The starting design is a 117-residue nanobody that sits against an ASPIC/UnbV domain-containing protein from Gammaproteobacteria, meeting it with all three CDR loops and part of the framework. The structures and the effects on binding described here all come from computational prediction, not from laboratory measurement.

Target sequence: MVRVRTTVQDQVIKIQDSNMDTKFNSLLWHDAQLLSISIDRSNAGNNDIITFVIKWPDGNQNNIVFNDCYLFDARMNFGVVSEESILEAICLDEGVQIPDIKSKWQSLEVTLDDLRCYRIITNSTNSQIDIYALSYALS

Starting nanobody sequence: DVQLVESGGGVVQPGGSLRLSCVASGYSFSSYIMGWYRQAPGKEREKVAHIFGNHRTQYADSAKGRFTISRDESKNTVYLQMNSLRPEDTAAYYCRAIEPAYFRSYWGQGTLVTVSS

Predicted starting complex, target first:
Amino acid sequence: MVRVRTTVQDQVIKIQDSNMDTKFNSLLWHDAQLLSISIDRSNAGNNDIITFVIKWPDGNQNNIVFNDCYLFDARMNFGVVSEESILEAICLDEGVQIPDIKSKWQSLEVTLDDLRCYRIITNSTNSQIDIYALSYALS
Amino acid sequence: DVQLVESGGGVVQPGGSLRLSCVASGYSFSSYIMGWYRQAPGKEREKVAHIFGNHRTQYADSAKGRFTISRDESKNTVYLQMNSLRPEDTAAYYCRAIEPAYFRSYWGQGTLVTVSS
């Protein structure tokens, strides 16, 4: 939902919400290599953390840390000797399973306005990884 | 089961402040989403604030900017600091512990807050 007035202050507020989406989408996903996925459930239910280790096409490496995860829906094909290269990735703010997750938590009067689906599609047989989280950070 | 005991309610003049406390008994305080709710006479109970185990917070519009929820893991206590109180804040205030893994919650008996000039 976009409420548009041409003021810089309104754009800063909307850009901060969409800057996380835009920053994610603008990363050099194509031909990046997914090195590992880890799931930290040491604070299960309060902050479920998923970490991807990514080697970018320029050779640099980052951890991408997804915080406050609510669903991890991944289909990955193993057994093939190949780099796990990324075809594309996108941050989605509606659709997919977002309405179902929000509805489940609304019954406890918990709102998840920042919930996003971080979708990553790899080259290996069109594997798809969907991470539903409230935020992410590069480290 | 979790037992919740609220305290800190009372009578205060408009513009005043009160700090509510809720002590939780039971296993694993850090696993609960803690909340404050209120019910004014003749009205439905409404959410005031939630605080998650990682201290992320959510506020009702009526509370934003005036009320602060916080939690102290060492004391199993959740607080509601209420500033700039108005007569319409007069209500019974209830503590809630939400256990998301089992889709259930527990309620305290409430503490009365009266804001009157």

Residues are numbered sequentially along each chain, not by an antibody scheme. The binder's CDR3 lies on a target helix, with Ile98 against Leu108, Pro100 against Trp105, and Phe103 against Lys104 and Leu108. In the adjoining target loop, Glu109 forms a salt bridge with binder Arg96 and hydrogen bonds with framework Tyr37 and Lys47. Binder His50 and Phe52 cover target Val110, and binder Gln58 hydrogen bonds to target Thr111. Elsewhere, binder Ser30, Asn54 and Arg56 meet a more polar target patch made of Asn46, Asn47, Asp68, Tyr70 and Leu134. This design is the running best at the outset, and each mutant is built on the running best and compared with it.

Q58E, within CDR2 of the binder, is predicted to favor binding to the target. Gln58 hydrogen bonds to the backbone and side chain of target Thr111, whereas Glu58 bonds to the backbone of Thr111 and Leu112 and also rests against Val110. A carboxylate is a good acceptor for exposed backbone NH groups, which may be why it suits this loop. The mutant becomes the running best.

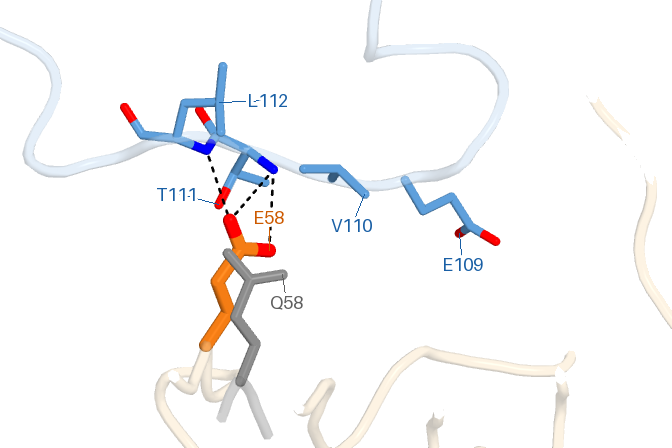
Q58E is shown with the old side chain in gray, the new one in orange, and target Glu109, Val110, Thr111 and Leu112 in blue. Only one of the repeated predictions is pictured each time, with dashes for its possible hydrogen bonds; the text counts only contacts that most of the models share.

Taken on its own, R104V in CDR3 appears binding-neutral in the prediction. Neither arginine nor valine makes a lasting contact with the target from this position, which fits the indifference to a change in both size and charge. The replacement is not kept.

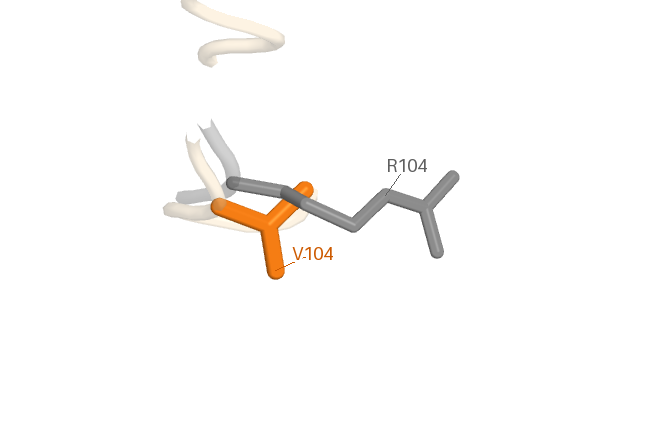
R104V is shown with no target residue near enough to be drawn.

The computed outcome of E58K for engagement of the target is a loss. Lys58 gives up the backbone hydrogen bonds and Val110 packing of the glutamate, and only grazes target Thr111, Asp113 and Asp114. Binder Tyr37 and His50 also lose their hold on target Glu109. Although the nearby aspartates might seem to invite a positive charge, lysine cannot accept hydrogen bonds from the backbone, and that role probably matters more. Glu58 stays.

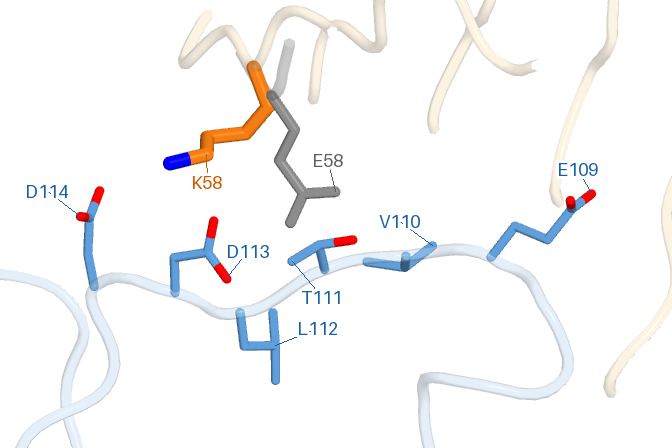
E58K is shown with the target stretch from Glu109 to Asp114.

F52E in CDR2 hurts predicted binding severely. Phe52 lies against target Val110, while Glu52 makes only glancing contact with Val110 and Tyr70. The likely cost is that of placing a charge beside a nonpolar surface, where it sheds water without gaining a partner. The running best is unchanged.

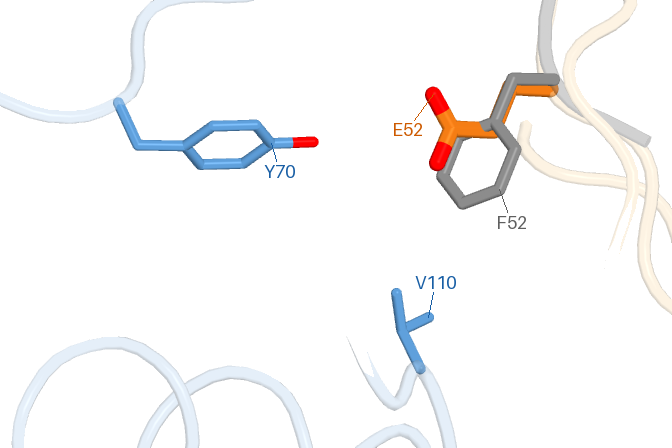
F52E is shown with target Tyr70 and Val110.

For S30Y+H50D, in CDR1 and CDR2, the predicted verdict is an impaired binder. The backbone hydrogen bond from binder position 30 to target Asn46 disappears, and Asp50 scarcely reaches target Glu109 and Val110, both of which His50 covers. The salt bridge from binder Arg56 to Asp68 and the packing of binder Glu58 on Val110 are lost too. Repulsion between Asp50 and target Glu109 is plausible, but this mutant alone cannot separate the two replacements. Neither is carried forward.

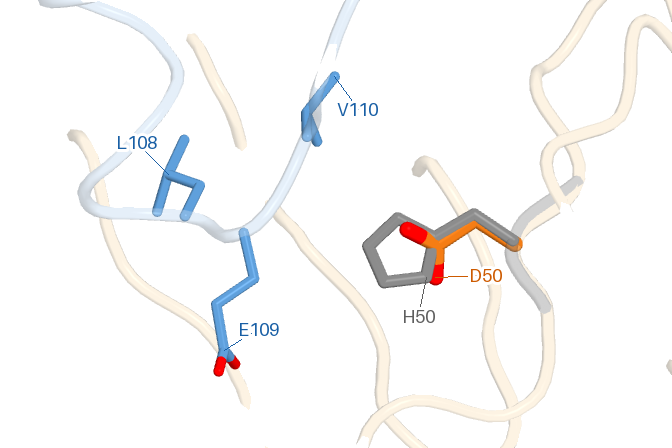
H50D is shown with target Leu108, Glu109 and Val110.

I33Y, within CDR1, is predicted to disfavor binding. Ile33 only brushes target Trp105 and Val110, whereas Tyr33 presses against Trp105 and hydrogen bonds to the backbone of target Gly45. Binder Glu58 also gains packing against Thr111. These added contacts do not explain the loss, although the larger ring may be hard to accommodate. Ile33 is retained.

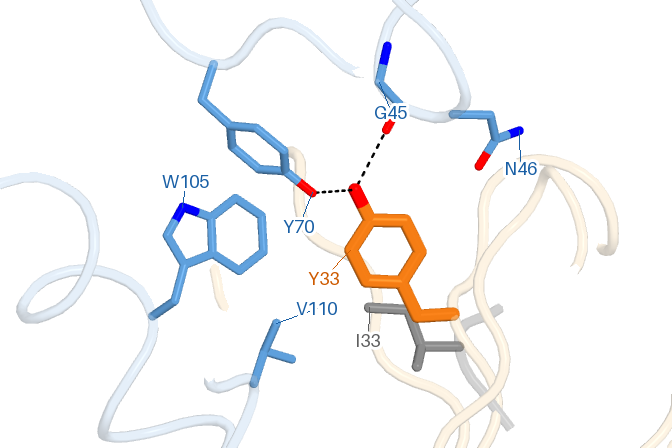
I33Y is shown with target Gly45, Asn46, Tyr70, Trp105 and Val110.

Taken on its own, F52H appears to favor binding in the model. His52 touches target Val110 more lightly than Phe52 does, while binder Arg56 loses its salt bridge to Asp68 and gains a hydrogen bond to the Thr111 backbone. The contacts give no clear reason for the gain. One reading, consistent with F52E, is that this site accepts a smaller, more polar ring but not a negative charge. His52 joins Glu58 in the running best.

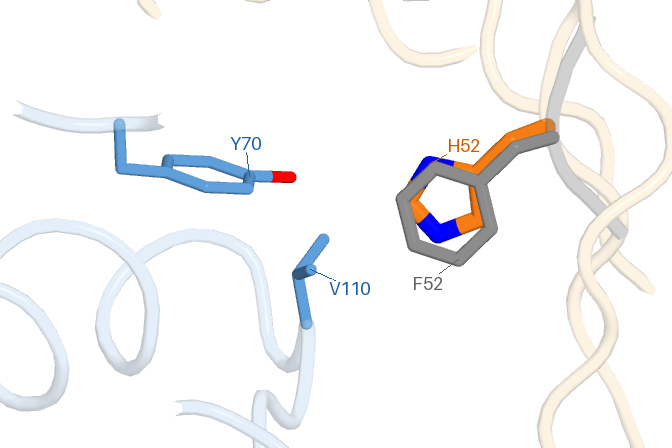
F52H is shown with target Tyr70 and Val110.

The predicted outcome of S30Y alone is essentially no change. Tyr30 loses the backbone hydrogen bond that Ser30 makes to target Asn46 and keeps only a faint contact, so that bond seems dispensable. This points to H50D as the probable cause of the loss in S30Y+H50D, with the caveat that the binder now carries His52. Ser30 stays.

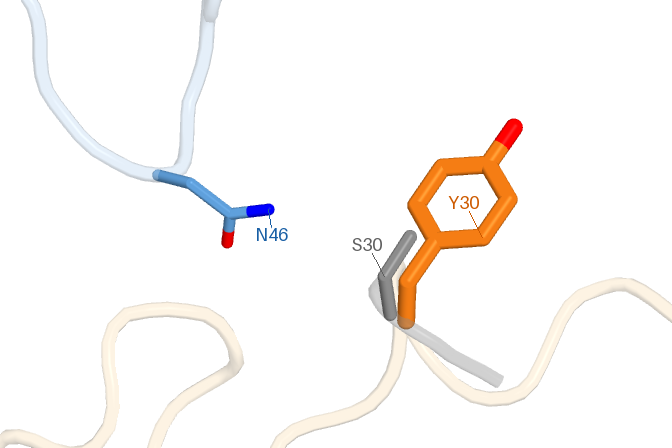
S30Y is shown with target Asn46.

F103W in CDR3 helps predicted binding. In the running best, Phe103 rests on target Leu108 alone, whereas Trp103 spans Lys104, Trp105 and Leu108. These residues form one face of the target helix, and the broader indole probably covers their nonpolar parts more completely. The gain comes even though binder Arg56 loses its hydrogen bond to the Thr111 backbone. Trp103 is carried forward.

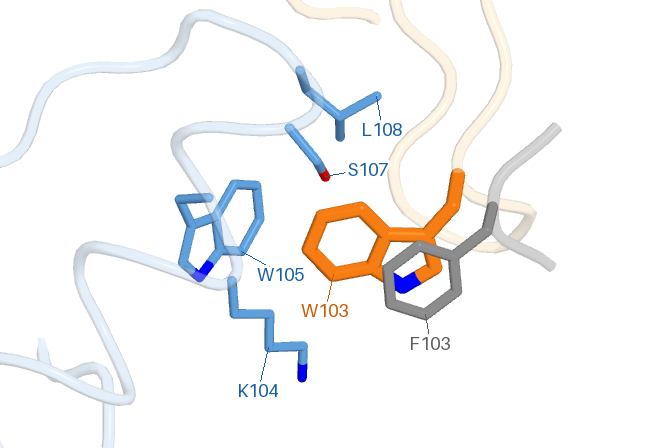
F103W is shown with target Lys104, Trp105, Ser107 and Leu108.

For G53S+S105E, in CDR2 and CDR3, the computed verdict is a greatly impaired binder. Gly53 lies at the edge of contact with target Asn46, and Ser53 both packs against that residue and hydrogen bonds to it. Glu105 loses the slight contact of Ser105 with target Leu108, and binder Arg56 regains its bond to the Thr111 backbone. The contacts do not account for so large a loss. CDR2 may need a backbone shape that glycine allows, or the new charge may be unfavorable, but neither replacement is isolated here. Both are discarded.

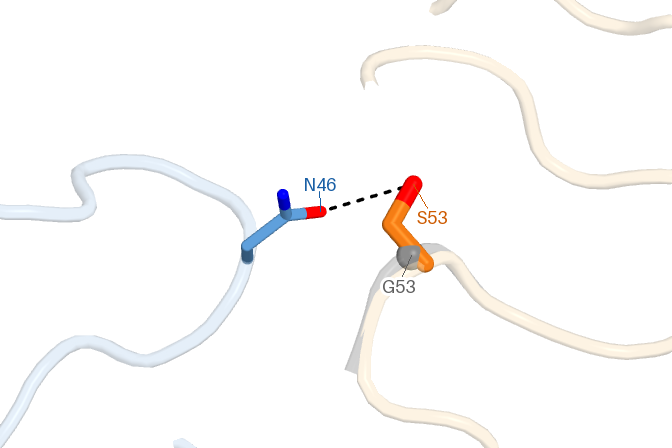
G53S is shown with target Asn46.

N54H, within CDR2, is predicted to disfavor binding strongly. Asn54 sits against target Asn46 and hydrogen bonds to its backbone and to Asp68, while His54 has no stable contact with the target. Binder His55 picks up a bond to Asp68, and His52 settles onto target Val110 as Glu58 leaves it, but these shifts do not compensate. The compact amide seems to link the Asn46 and Asp68 loops in a geometry that the bulkier ring cannot match. Asn54 is retained.

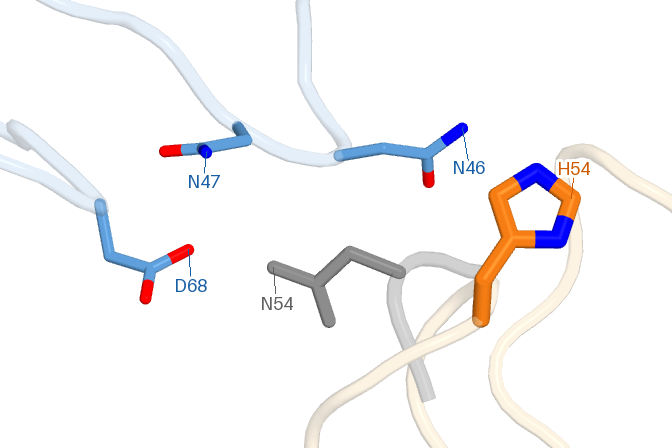
N54H is shown with target Asn46, Asn47 and Asp68.

Taken on its own, S30G appears binding-neutral in the prediction. Like tyrosine, glycine loses the backbone hydrogen bond to target Asn46 and stays only in marginal contact. Since both a large ring and no side chain at all are tolerated, binder position 30 probably contributes little. The running best is unchanged.

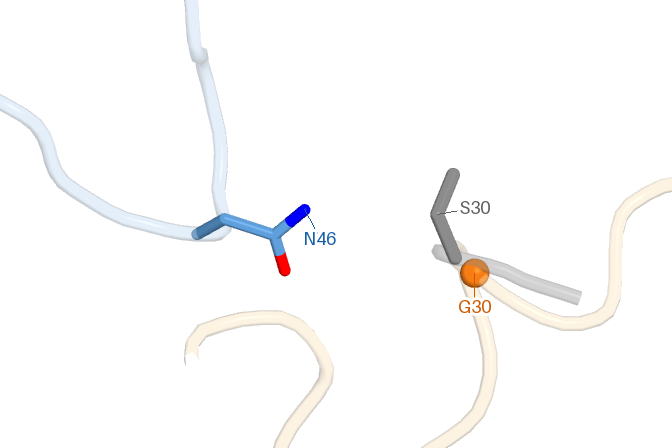
S30G is shown with target Asn46.

The modelled outcome of S31K+R104T, in CDR1 and CDR3, is an improvement. Binder position 31 has no persistent target contact as serine or lysine, and position 104 only skims target Leu108 as arginine or threonine. Direct contacts therefore leave the gain unexplained, and an effect on loop shape or charge distribution is only a possibility. Neither replacement can be credited alone, and both enter the running best.

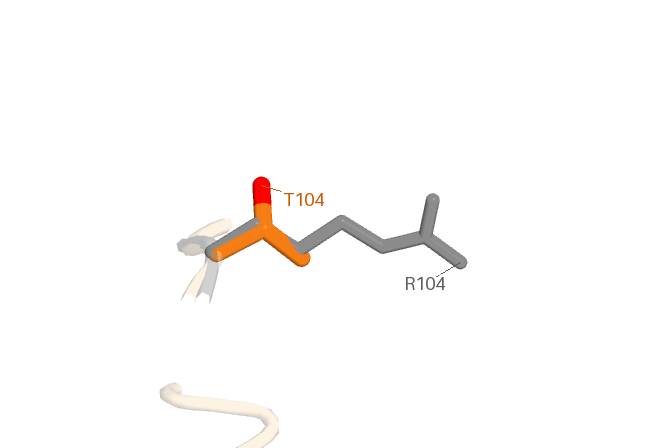
R104T is shown with no target residue near enough to be drawn.

G53L hurts computed binding severely. Leu53 packs against target Asn46, which Gly53 hardly reaches, but the hydrogen bonds from binder Ser30 to Asn46 and from binder Arg56 to Tyr70 are lost. Arg56 bonds to the Thr111 backbone instead. Together with G53S+S105E, this suggests that a side chain at position 53 crowds or reshapes CDR2, even when it makes a contact of its own. Gly53 stays.

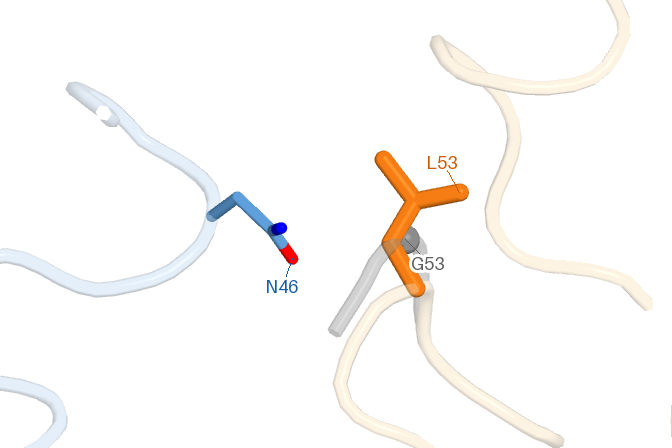
G53L is shown with target Asn46.

For H55R in CDR2, the predicted verdict is an equivalent binder. Neither His55 nor Arg55 engages the target consistently, although the binder residues on either side do. The side chain probably faces solvent, where added length and charge matter little. The replacement is not adopted.

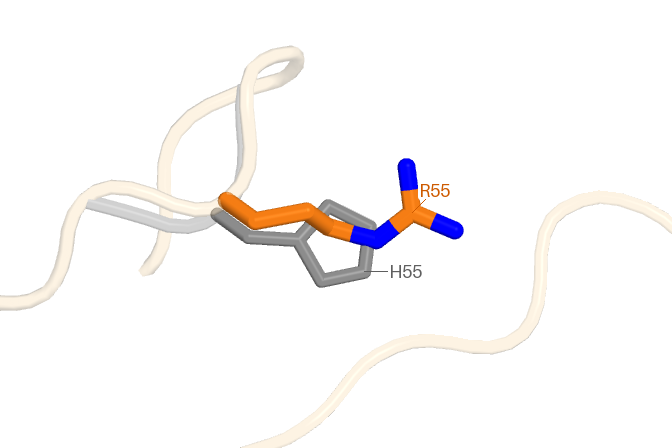
H55R is shown with no target residue near enough to be drawn.

R56A, within CDR2, is predicted to disfavor binding strongly. Arg56 hydrogen bonds to target Tyr70 and lies against Leu134, whereas Ala56 only just reaches Asp68 and Leu134. Binder Asn54 and Glu58 gain backbone-mediated bonds to Asn46 and Leu112, respectively, while Ser30 loses its bond to Asn46. Because the salt bridge to Asp68 is already absent from the running best, the value of arginine probably lies in its reach, which offers both a packing surface and a polar tip to the target's strands. Arg56 is retained.

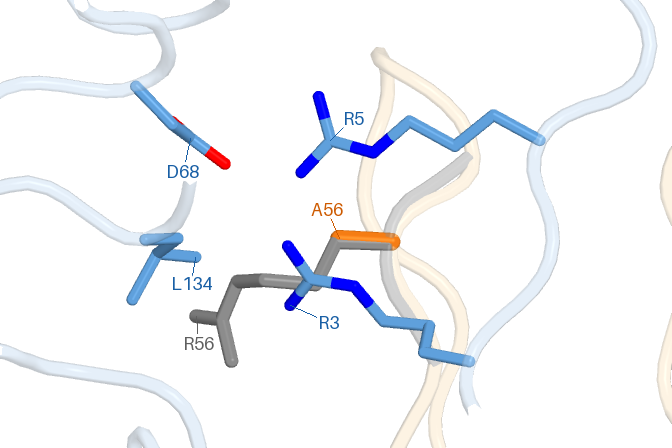
R56A is shown with the old binder laid onto the new pose, alongside target Arg3, Arg5, Asp68 and Leu134.

The best design overall is Q58E+F52H+F103W+S31K+R104T. It is predicted to bind far better than the starting design, and its interface is modelled with confidence.

Final nanobody sequence: DVQLVESGGGVVQPGGSLRLSCVASGYSFSKYIMGWYRQAPGKEREKVAHIHGNHRTEYADSAKGRFTISRDESKNTVYLQMNSLRPEDTAAYYCRAIEPAYWTSYWGQGTLVTVSS

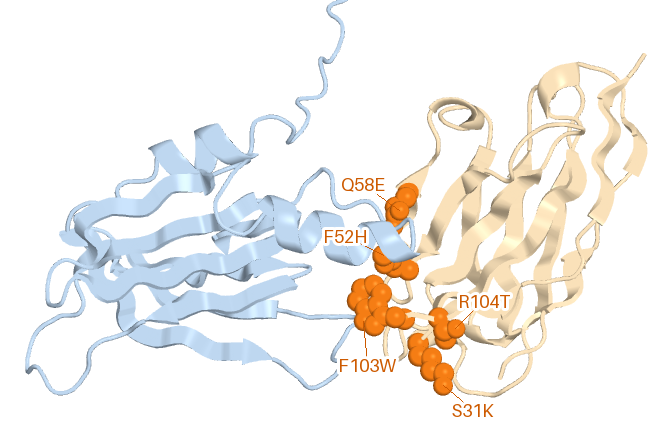
The final complex is shown with the target in pale blue, the binder in pale orange, and the side chains that differ from the start as orange spheres.

The predictions favor a binder that serves three parts of this target. On the helix face of Lys104, Trp105 and Leu108, they favor broad nonpolar cover, with tryptophan preferred to phenylalanine at binder position 103. Along the target loop from Glu109 to Leu112, they favor glutamate at binder position 58 as an acceptor for the backbone, with histidine at 52 and probably at 50. At the patch of Asn46, Asp68, Tyr70 and Leu134, they favor a CDR2 that keeps glycine at 53, the small amide of asparagine at 54 and the long side chain of arginine at 56. Binder Tyr37, Lys47 and Arg96 hold target Glu109, and Ile98 and Pro100 rest on the helix, in both the starting and final designs, although no mutant tests them.

Binder positions 30, 55 and 104 tolerate the replacements tried, and Lys31 with Thr104 is favored as a pair for no evident structural reason. The predictions argue against a negative charge at 52 and probably at 50, lysine at 58, a bulky ring at 33 or 54, an added side chain at 53, and truncation at 56. Extra contacts alone are a poor guide on this surface, since several mutants gain them and are still predicted to bind less well.